# Side-chain swaps in a minibinder against MopA

The target is the molybdenum-pterin-binding protein MopA from Bacteroidota.

Target sequence: MGNHCKGLCNFTPKINKTKTMSSFTVKSRIWIESSKGIYLGYGKIALLEKISETGSINSAAKELGLSYKKAWKLIESMNAQSTSPLVKTETGGKGGGGTVVTKAGLKAIKAFNKLDKKCKKALAKEFKKLNF

Starting binder sequence: SEEARRRAHEALQEGMDNLIVLAMEQPPRDEEEAERRIRELKRKMMEAVRQGLVTEREVEQMLRDLERKIVKNFRKDPAQVAMIRRVFRKVRQ

The two are predicted to dock like this:
Amino acid sequence: MGNHCKGLCNFTPKINKTKTMSSFTVKSRIWIESSKGIYLGYGKIALLEKISETGSINSAAKELGLSYKKAWKLIESMNAQSTSPLVKTETGGKGGGGTVVTKAGLKAIKAFNKLDKKCKKALAKEFKKLNF
Amino acid sequence: SEEARRRAHEALQEGMDNLIVLAMEQPPRDEEEAERRIRELKRKMMEAVRQGLVTEREVEQMLRDLERKIVKNFRKDPAQVAMIRRVFRKVRQ
Repeated sequence: MGNHCKGLCNFTPKINKTKTMSSFTVKSRIWIESSKGIYLGYGKIALLEKISETGSINSAAKELGLSYKKAWKLIESMNAQSTSPLVKTETGGKGGGGTVVTKAGLKAIKAFNKLDKKCKKALAKEFKKLNF
Repeated sequence: SEEARRRAHEALQEGMDNLIVLAMEQPPRDEEEAERRIRELKRKMMEAVRQGLVTEREVEQMLRDLERKIVKNFRKDPAQVAMIRRVFRKVRQ
């Protein structure tokens, strides 16, 4: 016994104005600049988070798919733009060589993520008012 | 020379690193932009092949490694992962 859906079309026009018909979304990205360039962005924050989780620049770089050299360049960029280093090396540190995200680095992660979350919420709220 | 080969590999590694960072900072808006980014890097890889500084097998491995690394950073977005995989399939042809 064969099942054939031949000629069954839902061409009945549904002109109903349900709010679920359109699926537009608004997107945003932020970054923080200094006079020297980009201080913090999603890539640099991701690196800080992975260093905090692993205790190792080498492990963090591997998890992000970055070379060790590139990870260090990102760290150097952040540290050069900050009054207190965000990442430093310490003797006897956890995870193979004493690399740690400093208190300043942890604050930077938290502040960036909080700012990003608030911006996305505000943008989504205002976007809903525009009825795209 | 050995030095020229080393510098070529380092330049290509820097290009791949830059694409990974760019993907995290500014994901491509659509498949065409994603493809353009990858093909630009592949063009540089193939120029290095013409100069005898890398092999085609090395290029193929670099592209597979790059795909894996980019996909890893977007695991929570299946639509983005699917688009990235389509782009790399096209570029490998």

All structures and binding outcomes here are model predictions, so experiments might show something different.

## Helix 1 along the target surface

Round 1. Does the binder swap N18→L sacrifice predicted binding strength?

Result: Yes, a great deal of it. In the starting design, N18 on helix 1 hydrogen-bonds to target K70. Leucine's side chain cannot make that bond, which may be why the variant has no reliable modelled placement. The starting design remains the baseline.

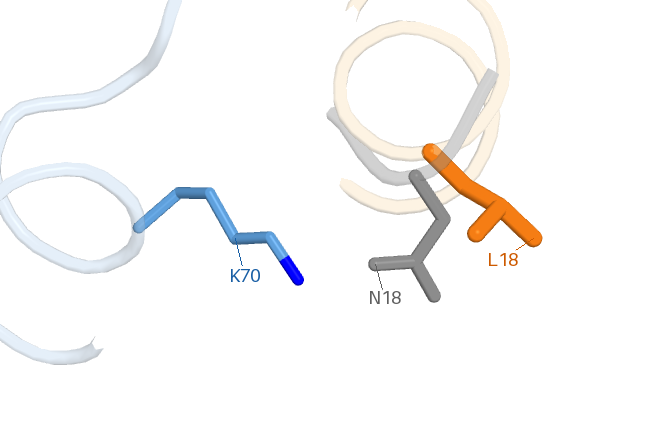
N18→L beside target K70, with the old side chain in gray, the new one in orange and the target in blue. In every panel, a dashed line is a polar contact in that particular model; the description keeps to bonds found in a majority of the models.

Round 2. Is Q13→N + N18→Q likely to strengthen binding?

Result: No, it probably weakens it, and the baseline stands. Binder Q13 rests against target S67, whereas the shorter N13 finds no lasting contact. The longer Q18 only grazes target K70, losing the hydrogen bond. Both swaps keep an amide, so reach seems to matter, though either could be responsible.

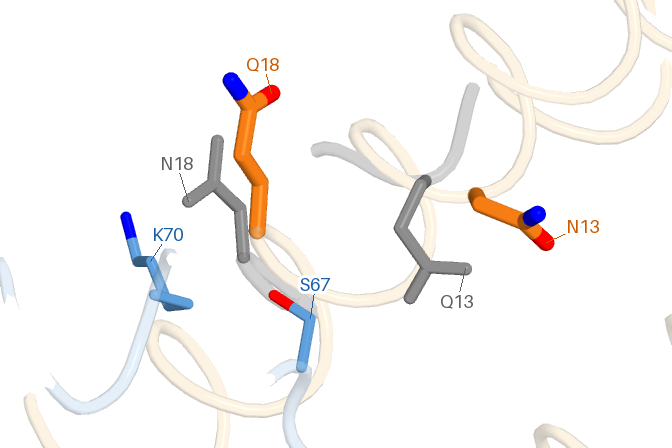
Q13→N + N18→Q with target S67 and K70.

Round 3. Is the effect of I20→Q + M24→L on predicted affinity positive, negative, or null?

Result: Strongly negative, so neither is kept. Binder I20 lies against target L66, while binder M24 covers target G43 and bonds through its backbone to target R29. The variant has no convincing bound arrangement. Polar glutamine may suit the leucine poorly, but this round cannot separate the swaps.

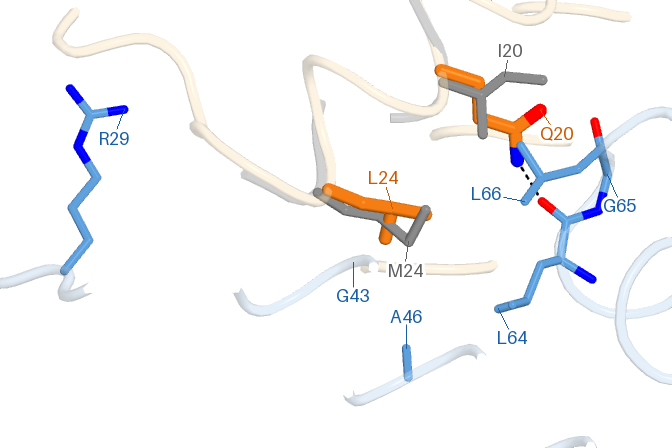
I20→Q + M24→L near target R29, G43 and L66.

Round 4. Is the E25→D variant a predicted improvement over the baseline for binding MopA?

Result: Yes, a large one, and it becomes the baseline. Binder E25, on helix 1, hydrogen-bonds through its backbone to target R29. D25 keeps that bond and adds hydrogen bonds to the backbone of target Y42 and G43. Being one carbon shorter apparently puts the carboxylate where backbone NH groups can meet it.

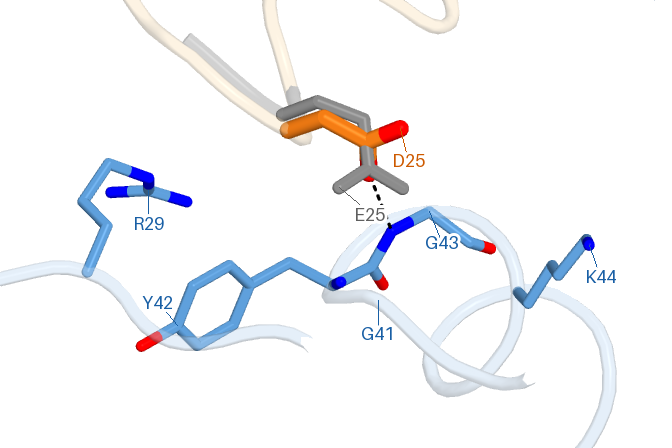
E25→D with target R29, Y42 and G43.

## Helix 1, the following loop and helix 3

Round 5. Does M24→K + N73→I sacrifice computed binding strength?

Result: Yes, severely, and both are dropped. Lysine brings a charge to where binder M24 meets target G43. On helix 3, isoleucine removes the amide with which N73 hydrogen-bonds to the backbone of target L64. Either change could explain why no dependable complex emerges.

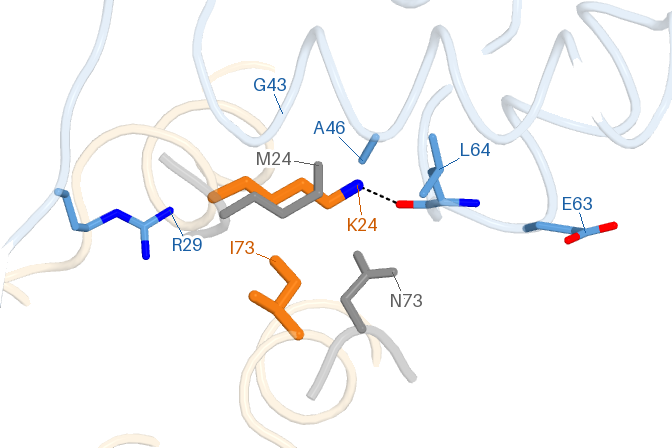
M24→K + N73→I near target R29, G43 and L64.

Round 6. Is P27→Y likely to strengthen binding?

Result: No, weaker binding is expected, so proline stays. Both residues lean on target R29 from the loop after helix 1. Elsewhere, binder D77 gains a salt bridge to target K27, while binder N73 loses its bond to target L64. Replacing the rigid proline may shift the binder, at a cost the new bridge does not repay.

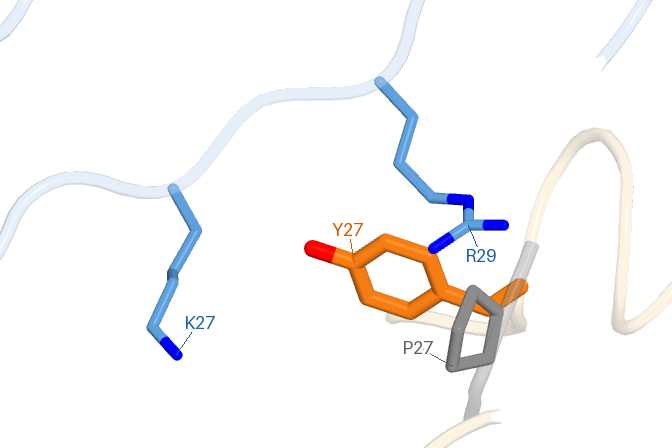
P27→Y with target K27 and R29.

Round 7. Is the modelled effect of V21→I on affinity positive, negative, or null?

Result: Essentially null, and the baseline keeps valine. On helix 1, V21 touches target L66 and K70, while I21 touches target L66 and L74. The extra carbon seems to exchange one neighbour for another without improving the overall fit.

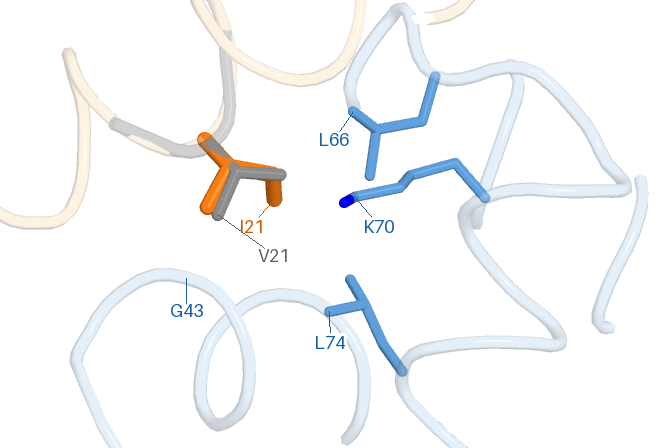
V21→I among target L66, K70 and L74.

Round 8. Is the D25→H variant expected to bind better than the baseline?

Result: No, it is a big step backward, and D25 stays. Aspartate ties the binder to the backbone of target Y42 and G43, but with histidine the binder cannot be placed with confidence. The bulky ring probably cannot reproduce that close hydrogen-bond geometry.

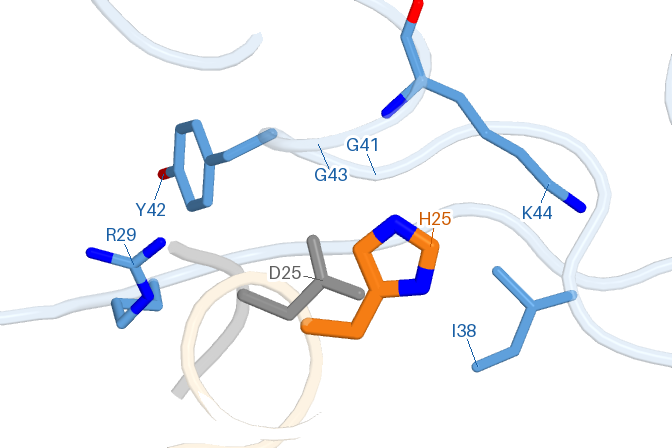
D25→H near target R29, Y42 and G43.

Round 9. Does E60→Q sacrifice predicted binding strength?

Result: No, strength is roughly preserved. Position 60 on helix 3 makes no persistent target contact as either glutamate or glutamine, which is consistent with its charge mattering little. The baseline is unchanged.

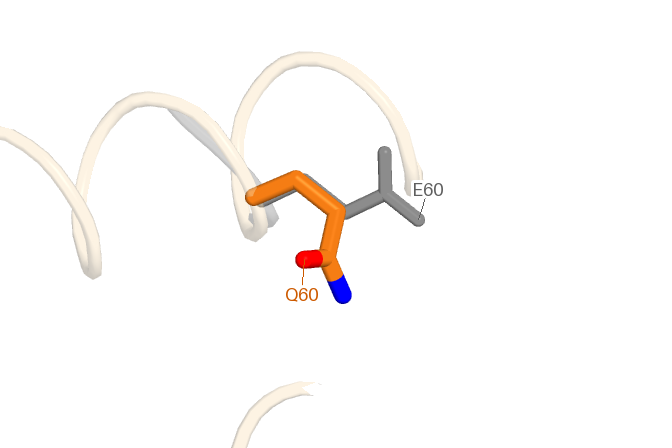
E60→Q, with no target residue near enough to draw.

Round 10. Is D25→A + K69→E likely to strengthen binding?

Result: No, it is predicted to weaken it sharply, and the pair is set aside. Alanine cannot replace the side-chain bonds from binder D25 to target Y42 and G43. Glutamate reverses the charge where K69, on helix 3, lies against target G65. No clear binding mode remains, and each swap's share is unknown.

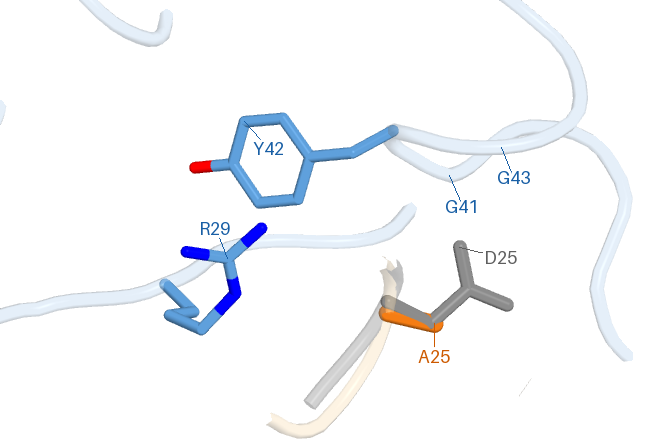
D25→A overlaid on the earlier design's pose, with target R29, Y42 and G43.

## Packing around target G43 and L66

Round 11. Is the effect of M24→L on computed affinity positive, negative, or null?

Result: About null, so methionine stays. Binder L24 retains both the contact with target G43 and the backbone bond to target R29, while binder I20 picks up target G65. This tolerance points to I20→Q as the likelier problem in round 3, although that baseline lacks D25.

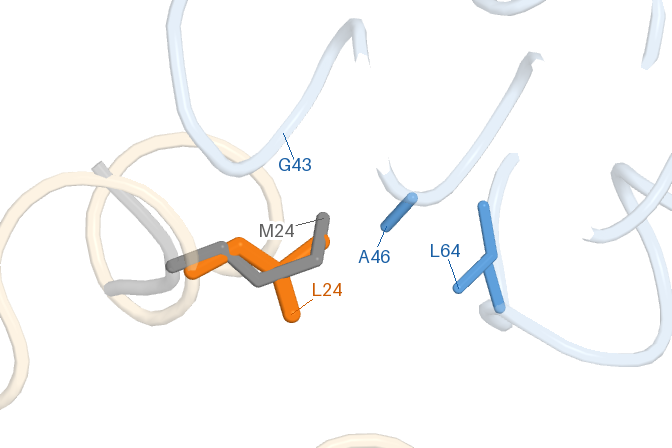
M24→L with target G43, A46 and L64.

Round 12. Does the M24→E variant improve on the baseline's predicted binding?

Result: No, it falls far behind and is discarded. Binder M24 offers target G43 a nonpolar surface, and glutamate leaves the complex without a trustworthy arrangement. Since leucine is tolerated, the likely cost is burying a charge, which would also fit the lysine variant in round 5.

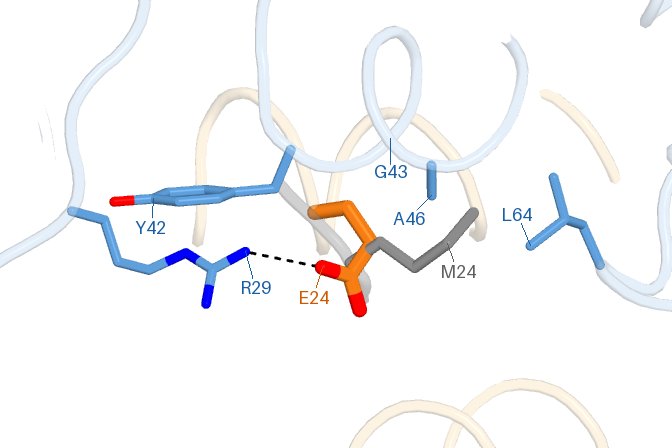
M24→E near target R29, G43, A46 and L64.

Round 13. Does V21→M sacrifice modelled binding strength?

Result: No, strength improves, and M21 joins the baseline. Where valine meets target L66 and K70, methionine spans target G43, L66 and L74. Its long, flexible side chain seems to fill this nonpolar patch better than branched valine or isoleucine.

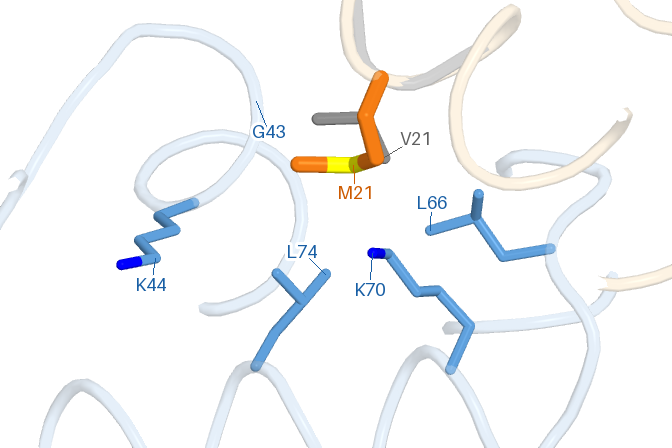
V21→M among target G43, L66, K70 and L74.

Round 14. Is I20→Q + M24→Y likely to strengthen binding?

Result: No, much weaker binding is predicted, and the baseline holds. Binder I20 sits against target G65 and L66, and binder M24 against target G43, but the variant's position is uncertain. Glutamine's polarity is again a suspect, though tyrosine's ring could also crowd the site.

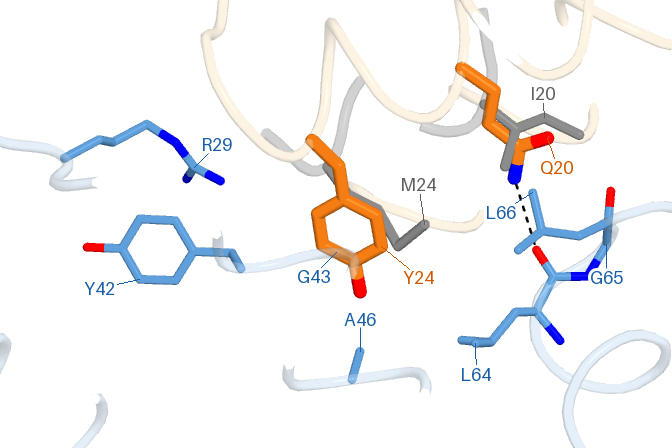
I20→Q + M24→Y with target G43, G65 and L66.

## The supporting helices and polar contacts

Round 15. Is the predicted effect of A34→G + F74→L on affinity positive, negative, or null?

Result: Positive, and both enter the baseline. Neither position 34 on helix 2 nor position 74 on helix 3 steadily touches the target, before or after. Binder K72, however, gains a hydrogen bond to the backbone of target E63. Repacking within the binder may adjust helix 3, but neither swap can be credited alone.

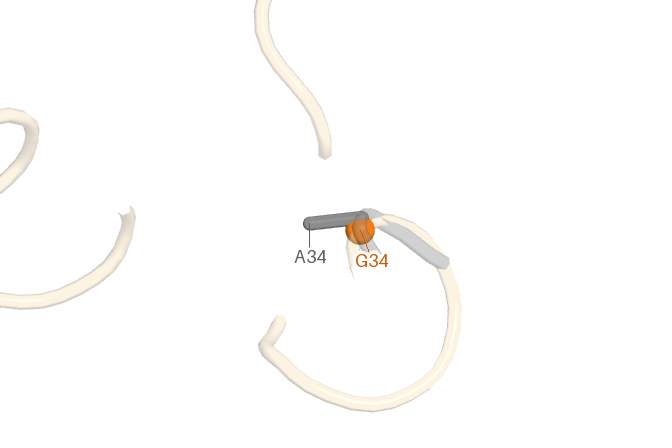
A34→G, with no target residue within drawing range.

Round 16. Is the Q13→Y + D17→E variant a computed improvement over the baseline?

Result: No, it is a step backward and is not kept. On helix 1, Y13 loses glutamine's contact with target S67. Binder E17 preserves aspartate's bonds to that serine's side chain and backbone, still touches target K70, and also reaches target L66. Meanwhile, binder R75 comes close to target K50. The lost contact or repulsion between these positive charges may contribute, but the cause is unresolved.

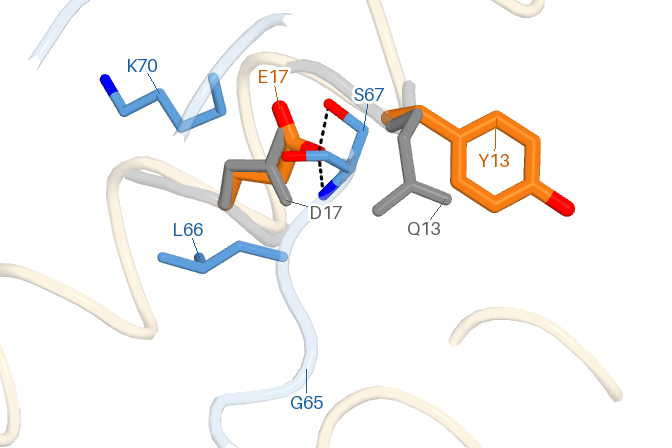
Q13→Y + D17→E with target L66, S67 and K70.

Round 17. Does D17→H + P27→Q sacrifice expected binding strength?

Result: Yes, heavily, so the baseline stays. Binder D17 hydrogen-bonds to target S67, and binder P27 rests on target R29. With both replaced, no credible docking appears. Histidine may disrupt the serine bonds, glutamine may loosen the loop, or both may happen.

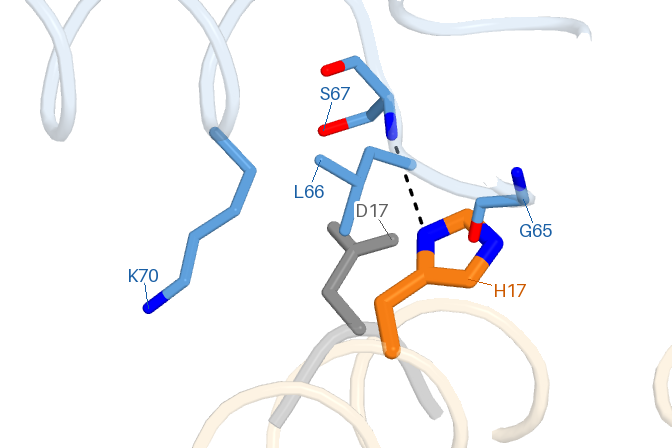
D17→H near target L66, S67 and K70.

Round 18. Is D25→N likely to strengthen binding?

Result: No, it is predicted to be about neutral, and aspartate is retained. Binder N25 still bonds to the backbone of target Y42 and G43, although its own backbone bond to target R29 is gone. Size and hydrogen bonding therefore appear more important here than negative charge.

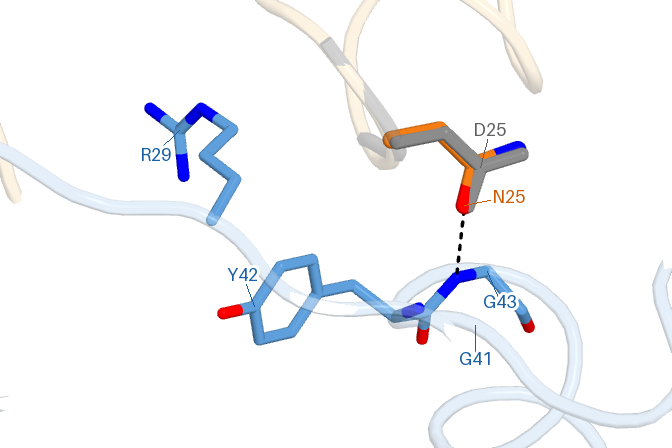
D25→N with target R29, Y42 and G43.

Round 19. Is the effect of K72→R on modelled affinity positive, negative, or null?

Result: Close to null, so lysine stays. Either side chain can donate a hydrogen bond from helix 3 to the backbone of target E63. Binder R75 again approaches target K50, here without evident cost, which makes repulsion a less persuasive explanation for round 16.

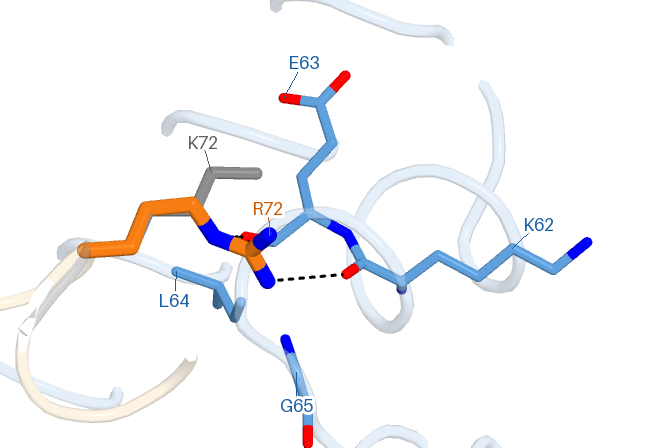
K72→R beside target K62, E63 and L64.

## The interface as a whole

The best design of the series carries E25→D + V21→M + A34→G + F74→L and is predicted to bind far better than the start, with a confidently modelled interface.

Final binder sequence: SEEARRRAHEALQEGMDNLIMLAMDQPPRDEEEGERRIRELKRKMMEAVRQGLVTEREVEQMLRDLERKIVKNLRKDPAQVAMIRRVFRKVRQ

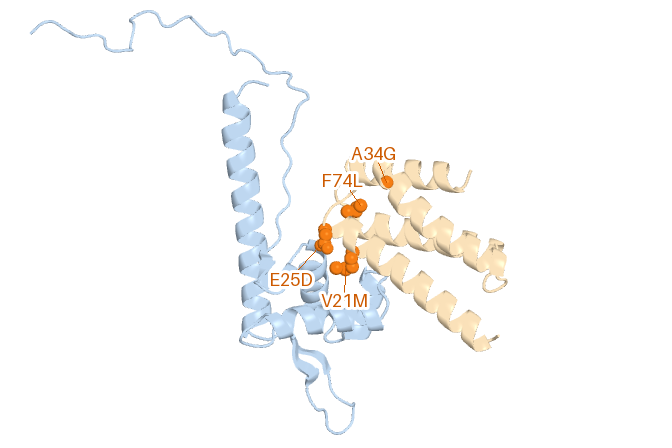
The whole final complex, with the target pale blue, the binder pale orange and side chains that differ from the start as orange spheres.

The predictions favor a binder whose helix 1 presents a nonpolar centre flanked by well-placed hydrogen bonds. At binder position 25, they prefer a short aspartate or asparagine that meets the backbone of target Y42 and G43. In the centre, they favor binder I20 against target L66, binder M21 reaching target G43, L66 and L74, and methionine or leucine at position 24.

On the other flank, the best design keeps Q13, D17 and N18 against target S67 and K70. Binder P27 meets target R29, while K69, K72 and N73 on helix 3 line target E63 to G65, with arginine also acceptable at 72. Support for binder Q13, D17, I20, K69 and N73 is less direct, since they change only in paired swaps, and the benefit of G34 and L74 likewise belongs to the pair.

In the binder, the predictions argue against leucine at 18, tyrosine at 27, glutamate or histidine at 25, a charge at 24 and probably a polar side chain at 20.